Nanobody design against Pseudomonas ribosomal protein L7/L12

A glutamate near the end of a helix is the most distinctive residue of this site on the 50S ribosomal protein L7/L12 from Pseudomonas. A short glycine-containing loop follows it, and a neighbouring helix presents a mix of polar and aliphatic side chains.

The target sequence, which may be a single domain of the protein: MEHPSMSTDEQEAAAYEETEFVVVLLDAGVKKTDVIKAIRESTGLGLKEAKAIVDAAPAQILTVNSMGAAVAKQNAETIKKILEEAGAKVEIR

The starting nanobody (VHH): QVQLVESGGGLVQVGGSLRLSCVVSGSISGSSVIGWYRQAPGKRREMVADITARDIPLYAGSVKGRFTISRDNAKKTSYLQMNNVKPEDTGVYYCRLRDGGEYWGQGTQVTVSS

This is the structural model for those sequences.
Amino acid sequence: MEHPSMSTDEQEAAAYEETEFVVVLLDAGVKKTDVIKAIRESTGLGLKEAKAIVDAAPAQILTVNSMGAAVAKQNAETIKKILEEAGAKVEIR
Amino acid sequence: QVQLVESGGGLVQVGGSLRLSCVVSGSISGSSVIGWYRQAPGKRREMVADITARDIPLYAGSVKGRFTISRDNAKKTSYLQMNNVKPEDTGVYYCRLRDGGEYWGQGTQVTVSS
């Protein structure tokens, strides 16, 4: 007997709030110092750590939202917007 | 040496309100993030809210619309206003500062009773 009467989309939507979202810096662009500052202000990371993320792009920006708990999608979107305003290319995965 | 002290915890009825405070002693930079995290018995510590140095708040989905985080940089203090509390909000609430390093307070107990 097939188990679920619920559609795959509904099941994925329900699980969506429980899934960790990852903010990925794809490219820091030409204003690397501005992007480093935006990362630090969004995450509280030190200069060395924020610069390492920028230098390693594409790279995950991990620490603000990943204390082992699901991150709300809107929080990830807020961080993405901040970084894009600083000139970065950003993706949420 | 950075220290964080939480206060304002206690017993609150379901649907009620409570305000937590976290005072940071020592230096904090213009890039610091202050947050509130909570841990219920038998559960992992979870994010409740963060606030950036530019006063941009981030919330866990479970508290958005009910809790408000703020910070007063002159007083080096963060506040968590908890409105319409639910039994699920019971736990120890910890203040966290991320400012190059990561610093935690000792926690303040919040107990939501029906």

Residues are numbered sequentially along each chain, not by an antibody scheme. All structures and binding outcomes here are computed, and none has been checked by experiment.

In the starting model, the binder's CDR1 rests S31 against target R40 and E41, the glutamate, and V33 against target T43 and G44. In CDR2, R54 forms a salt bridge with target E41, I56 meets target I82, L58 lies on target N75 and T78, and Y59 makes a backbone hydrogen bond to target N75. Framework K64 hydrogen-bonds to target Q74. In CDR3, R98 leans on target T43 and G44, and G100 pairs its backbone with that of target G44. Each round makes swaps in the parent sequence, the best binder design so far.

Round 1. When G to N at position 100 is introduced into the parent sequence, predicted binding is weakened. The glycine's backbone hydrogen bond joins CDR3 to target G44, whereas the asparagine variant cannot be placed reliably on the target. Such a close approach of main chains may leave little room for a side chain.

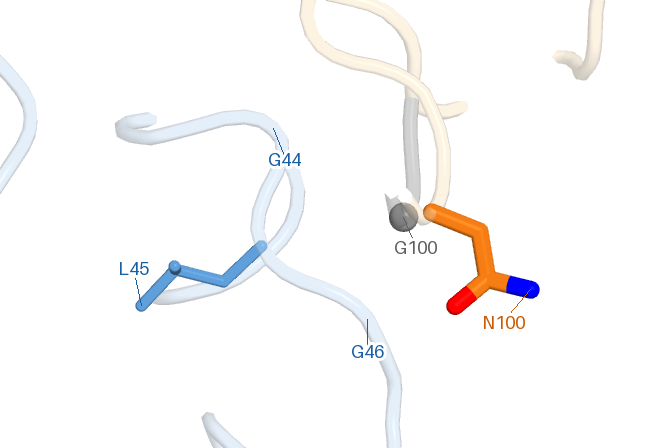
G to N at position 100, overlaid on the parent's pose near target G44, L45 and G46, with the old side chain gray, the new one orange and target residues blue. Each close-up shows one of several predicted models, with close polar atoms joined by dashes; the text goes by what most predictions agree on, which may be fewer bonds.

Round 2. What S to G at position 31 and G to L at position 100 do to predicted binding is weaken it greatly. The swaps alter the CDR1 contact with target R40 and E41 and the CDR3 contact with target G44, and no dependable complex emerges. Added flexibility and added bulk could both contribute, but their effects cannot be separated.

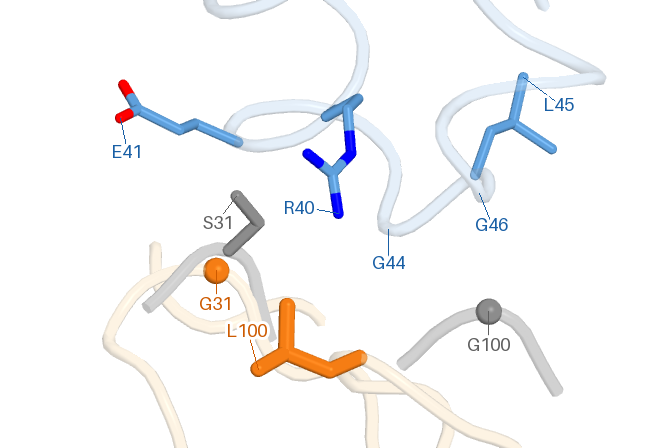
S to G at position 31 and G to L at position 100, with target R40, E41 and G44 to G46.

Round 3. The model suggests that S to P at position 31 leaves affinity far higher than before. Proline sits against target R40 and E41 just as serine does. The gains appear in CDR2, where T52 now meets target S42 and A53 forms a main-chain hydrogen bond with target E41. Proline restricts the backbone, so it may hold CDR1 in a shape that helps the adjacent loop settle. The swap is carried forward.

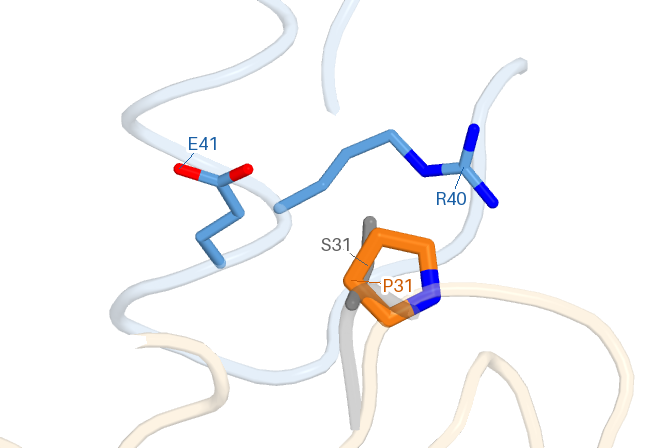
S to P at position 31, with target R40 and E41.

Round 4. When V to K at position 33 and R to N at position 98 are introduced, modelled binding is sharply weakened. In the parent, V33 covers target T43 and R98 lies against target G44; the variant has no trustworthy placement. Putting a charge at a small nonpolar contact may be costly, as may shortening the arginine, but neither swap is tested alone.

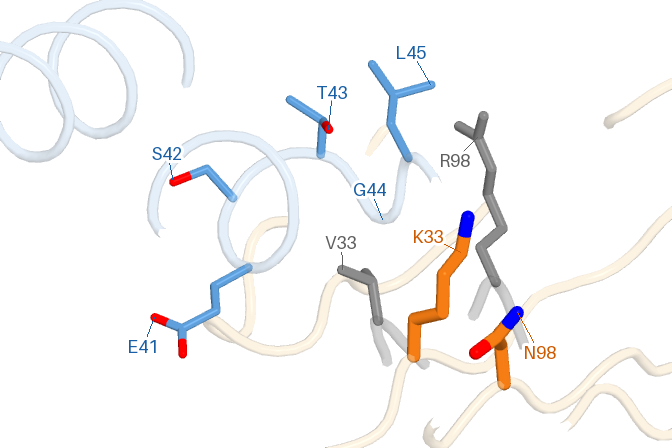
V to K at position 33 and R to N at position 98, with target E41 to L45.

Round 5. What R to Y at position 54 does to computed binding is weaken it. Tyrosine replaces the salt bridge to target E41 with a hydrogen bond and also reaches target I82. The binder shifts, bringing its V33 onto target E41, while its I56 takes over from L58 at target N75 and T78 and its P31 leaves target R40. The new contacts apparently do not repay the lost charge pair and packing.

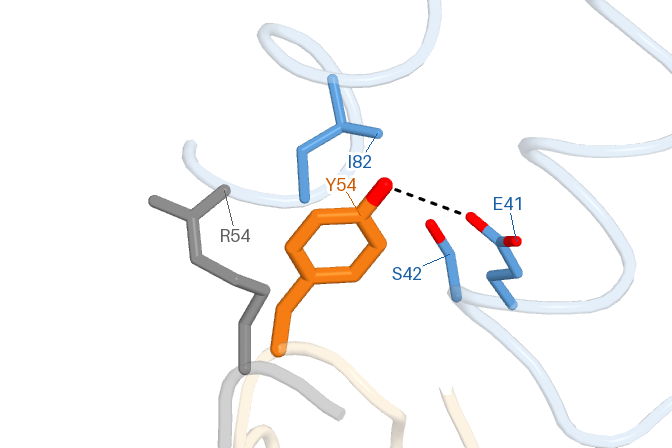
R to Y at position 54, with the parent overlaid on the new pose beside target E41, S42 and I82.

Round 6. The model suggests that A to L at position 53 leaves affinity much lower. Alanine nestles against target E41 and bonds to its backbone, but with leucine the binding arrangement becomes uncertain. A branched, wholly nonpolar side chain may be a poor neighbour for this glutamate.

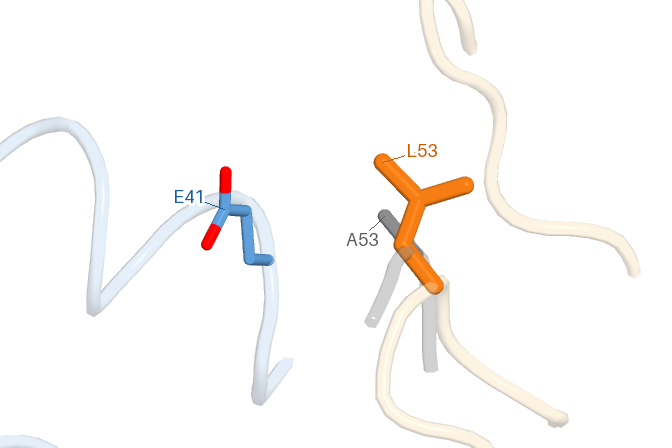
A to L at position 53, with target E41.

Round 7. When L to F at position 58 is introduced, predicted binding is reduced. Phenylalanine covers the same target residues as the parent's leucine, N75, T78 and I79, yet binder A53 loses its backbone bond to target E41. The larger, flat ring may fit locally at the expense of the rest of CDR2.

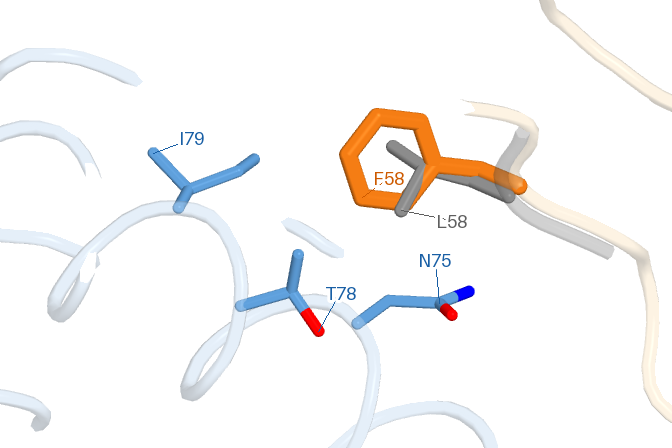
L to F at position 58, with target N75, T78 and I79.

Round 8. What R to L at position 54 and G to H at position 100 do to expected binding is weaken it severely. Leucine cannot keep the salt bridge to target E41, and histidine adds a ring where CDR3 meets target G44. The model finds no convincing complex, and either swap could be responsible.

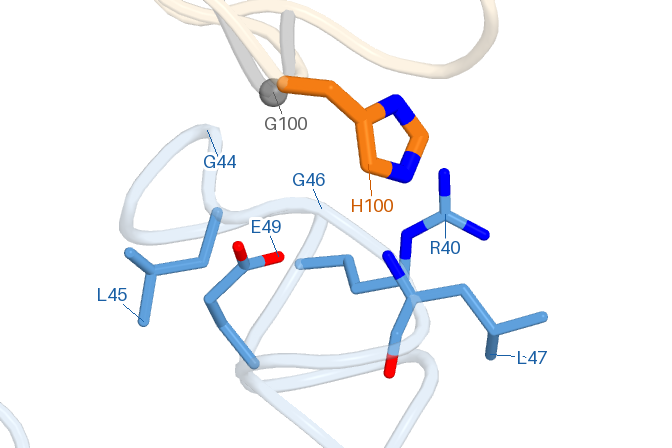
G to H at position 100, overlaid on the parent's pose near target R40, G44 to L47 and E49.

Round 9. The model suggests that L to R at position 58 leaves affinity far lower. Leucine's packing on target N75, T78 and I79 gives way to glancing contact with target S42, N75 and I79. The binder moves, and although its I56 gains target T78, the backbone bonds from its Y59 to target N75 and its G61 to target S66 are lost. A long, charged side chain seems ill suited to this partly nonpolar patch.

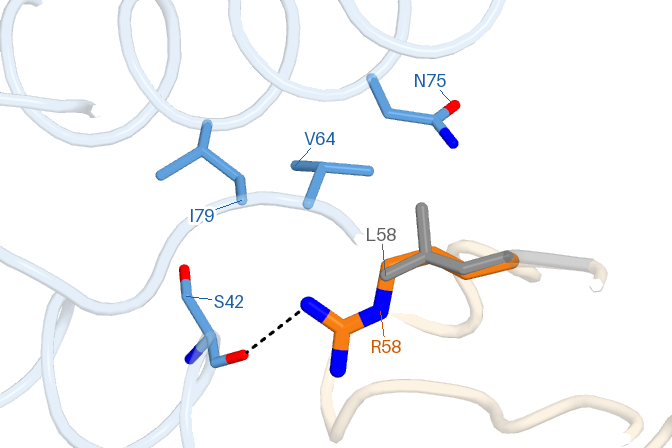
L to R at position 58, with the parent overlaid on the new pose beside target S42, V64, N75 and I79.

Round 10. When Y to T at position 59 is introduced, computed binding is weakened. The backbone bond to target N75 survives, but the binder shifts and its L58 comes off target T78. Tyrosine may therefore act indirectly, by supporting the end of CDR2.

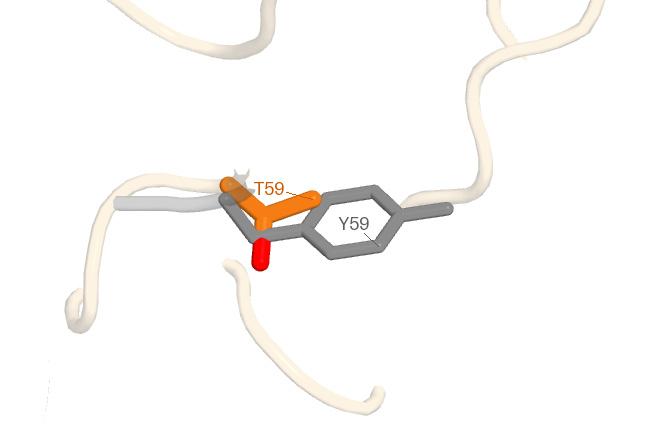
Y to T at position 59, with no target residue near enough to be drawn.

Round 11. What Y to G at position 59 and D to G at position 99 do to predicted binding is lessen it. Binder position 99 only brushes target G44 with either residue. Position 59 loses its bond to target N75, now just grazing that residue and target V71, and the framework hydrogen bonds to target S66 and Q74 also disappear. This suggests loosening around position 59, though that swap is not isolated.

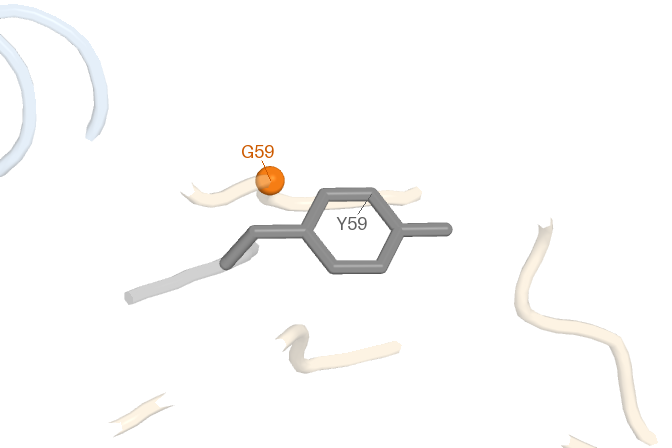
Y to G at position 59, with no target residue close enough to show.

Round 12. The model suggests that A to H at position 53 leaves affinity higher than before. Histidine keeps alanine's packing and backbone bond with target E41. The pose adjusts, so that binder K64 lies against target Q74, binder G61 loses its bond to target S66, and binder R54 approaches the like-charged target K37. These mixed changes do not clearly explain the gain, but size alone is unlikely to be leucine's problem in round 6. H53 joins P31 in the parent sequence.

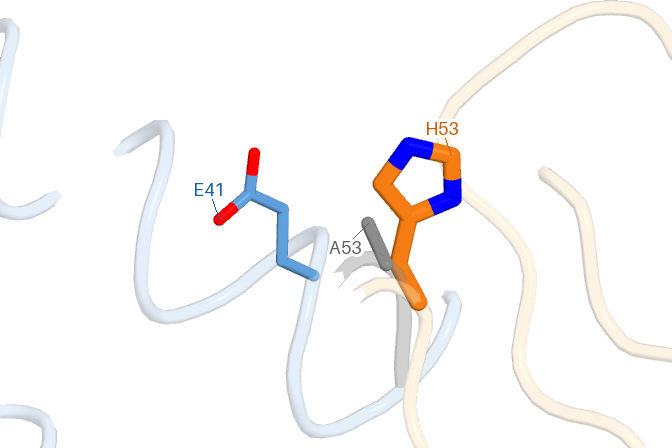
A to H at position 53, with target E41.

Round 13. When Y to H at position 59 and G to D at position 100 are introduced, predicted binding is greatly weakened. Both parent residues make backbone bonds, to target N75 and G44 respectively, and the variant cannot be positioned with confidence. Crowding at position 100 would agree with round 1, but the histidine may contribute too.

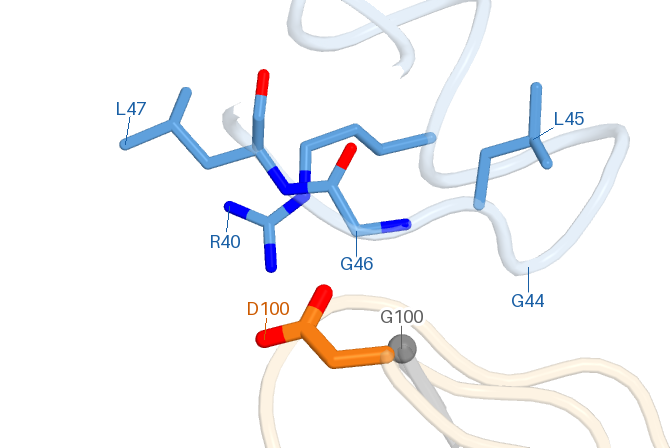
G to D at position 100, overlaid on the parent's pose near target R40 and G44 to L47.

Round 14. What T to L at position 52 and I to T at position 56 do to modelled binding is strengthen it. Leucine keeps the contact with target S42, while position 56 gives up packing on target I82 and merely skims it and target T78. The binder shifts, restoring its G61 bond to target S66 and losing the packing of its V33 on target G44 and its K64 on target Q74. Redistributing bulk may seat CDR2 better, but neither swap can be credited alone. Both are carried forward.

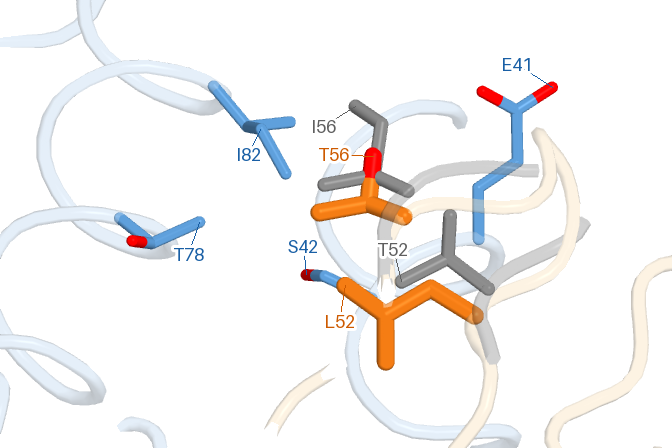
T to L at position 52 and I to T at position 56, with target E41, S42, T78 and I82.

Round 15. The model suggests that H to Y at position 53 and T to Y at position 56 leave affinity lower. Binder Y53 preserves the interactions with target E41, and Y56 turns a light touch on target T78 and I82 into full packing. The contacts do not explain the loss, and they show that more contact need not mean a better prediction.

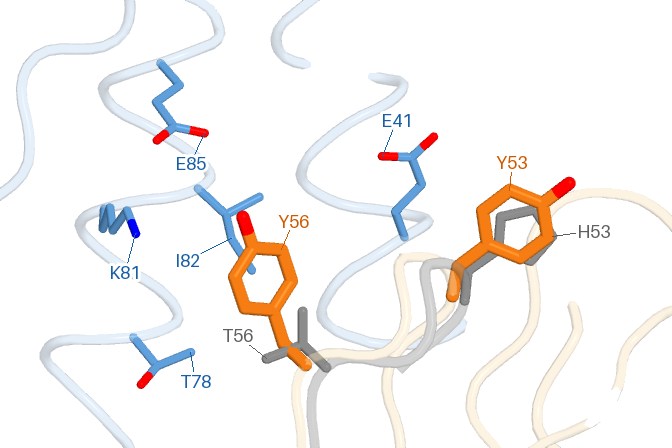
H to Y at position 53 and T to Y at position 56, with target E41, T78, K81, I82 and E85.

Round 16. When P to T at position 31 is introduced, expected binding falls steeply. Threonine still meets target R40 and E41. Elsewhere, binder D99 gains a backbone bond with target G44 and binder K64 leaves target V71. Since serine, threonine and proline all touch the same residues, proline's advantage plausibly comes from its ring and constrained backbone.

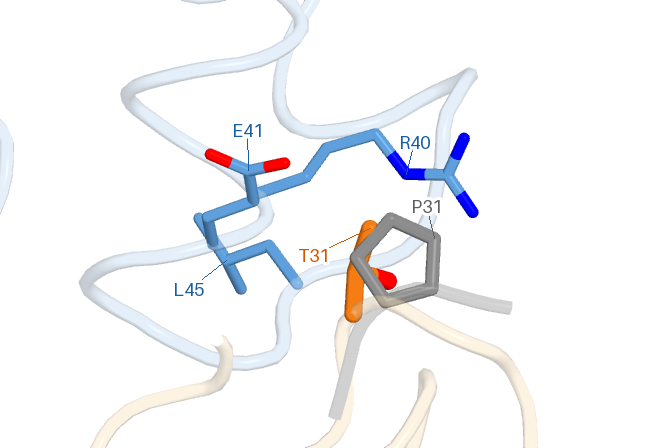
P to T at position 31, with target R40, E41 and L45.

Round 17. What L to H at position 58 does to predicted binding is weaken it drastically. Leucine fits against target N75, T78 and I79, whereas histidine yields no reliable arrangement. A polar, planar ring probably matches this patch in neither shape nor chemistry.

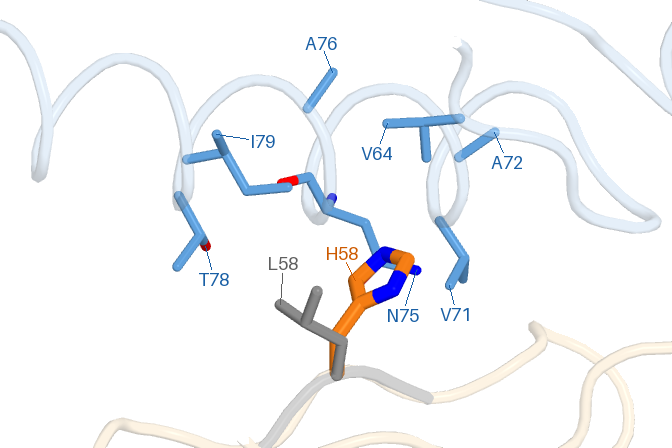
L to H at position 58, overlaid on the parent's pose among target residues including V71, N75, T78 and I79.

Round 18. The model suggests that L to S at position 58 and D to V at position 99 leave affinity far lower. The complex is too uncertain to read. Serine is probably too small and polar to replace leucine on target N75, T78 and I79. Binder D99 has only marginal contact with target G44, though an effect of valine there cannot be excluded.

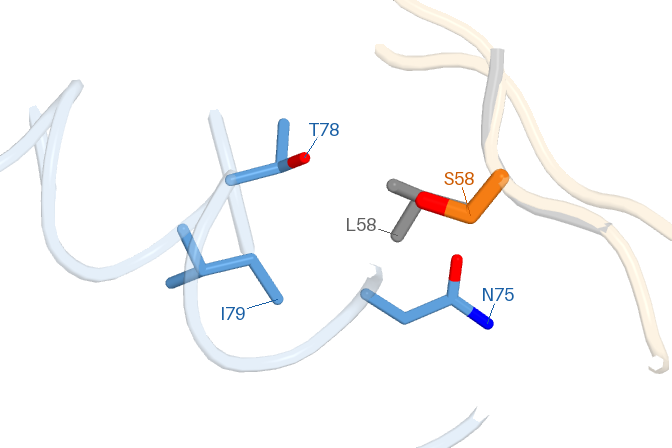
L to S at position 58, overlaid on the parent's pose beside target N75, T78 and I79.

Round 19. When R to D at position 54 and Y to N at position 59 are introduced, computed binding is greatly weakened. No credible pose results. Aspartate would remove the like-charge pairing with target K37, but it would also set a negative charge where the salt bridge to target E41 forms. Asparagine may additionally unsettle the backbone that bonds to target N75, so the cause may be shared.

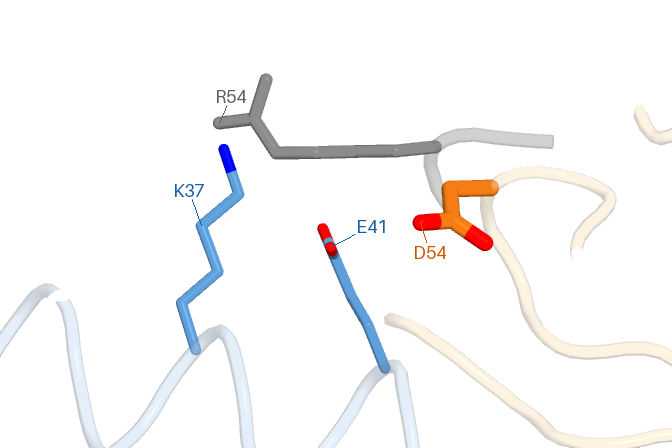
R to D at position 54, with target K37 and E41.

The best design carries S to P at position 31, T to L at position 52, A to H at position 53 and I to T at position 56. It is predicted to bind far better than the starting nanobody, and its interface is modelled with confidence.

Its sequence: QVQLVESGGGLVQVGGSLRLSCVVSGSISGPSVIGWYRQAPGKRREMVADILHRDTPLYAGSVKGRFTISRDNAKKTSYLQMNNVKPEDTGVYYCRLRDGGEYWGQGTQVTVSS

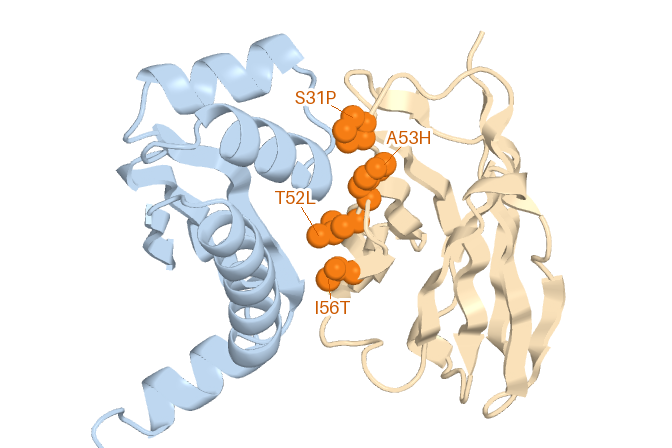
The final complex, with the target pale blue, the binder pale orange and the side chains that differ from the start as orange spheres.

Around target R40, E41 and S42, the predictions favor a binder with rigid proline at position 31, histidine at 53, and arginine at 54 for the salt bridge. Leucine at 52 and threonine at 56 are supported as a pair. On target N75, T78 and I79, they favor a medium-sized aliphatic side chain at binder position 58, where leucine beats every alternative tried. Binder Y59 and G100 are best retained for their backbone bonds to target N75 and G44, along with V33 and R98 beside target T43 and G44. Framework G61 and K64 complete the modelled interface.

The predictions disfavor charged, polar or aromatic residues at binder position 58, threonine at 31, leucine at 53, loss of the positive charge at 54, smaller residues at 59 and a side chain at 100, with the caution that some of this evidence comes from paired swaps.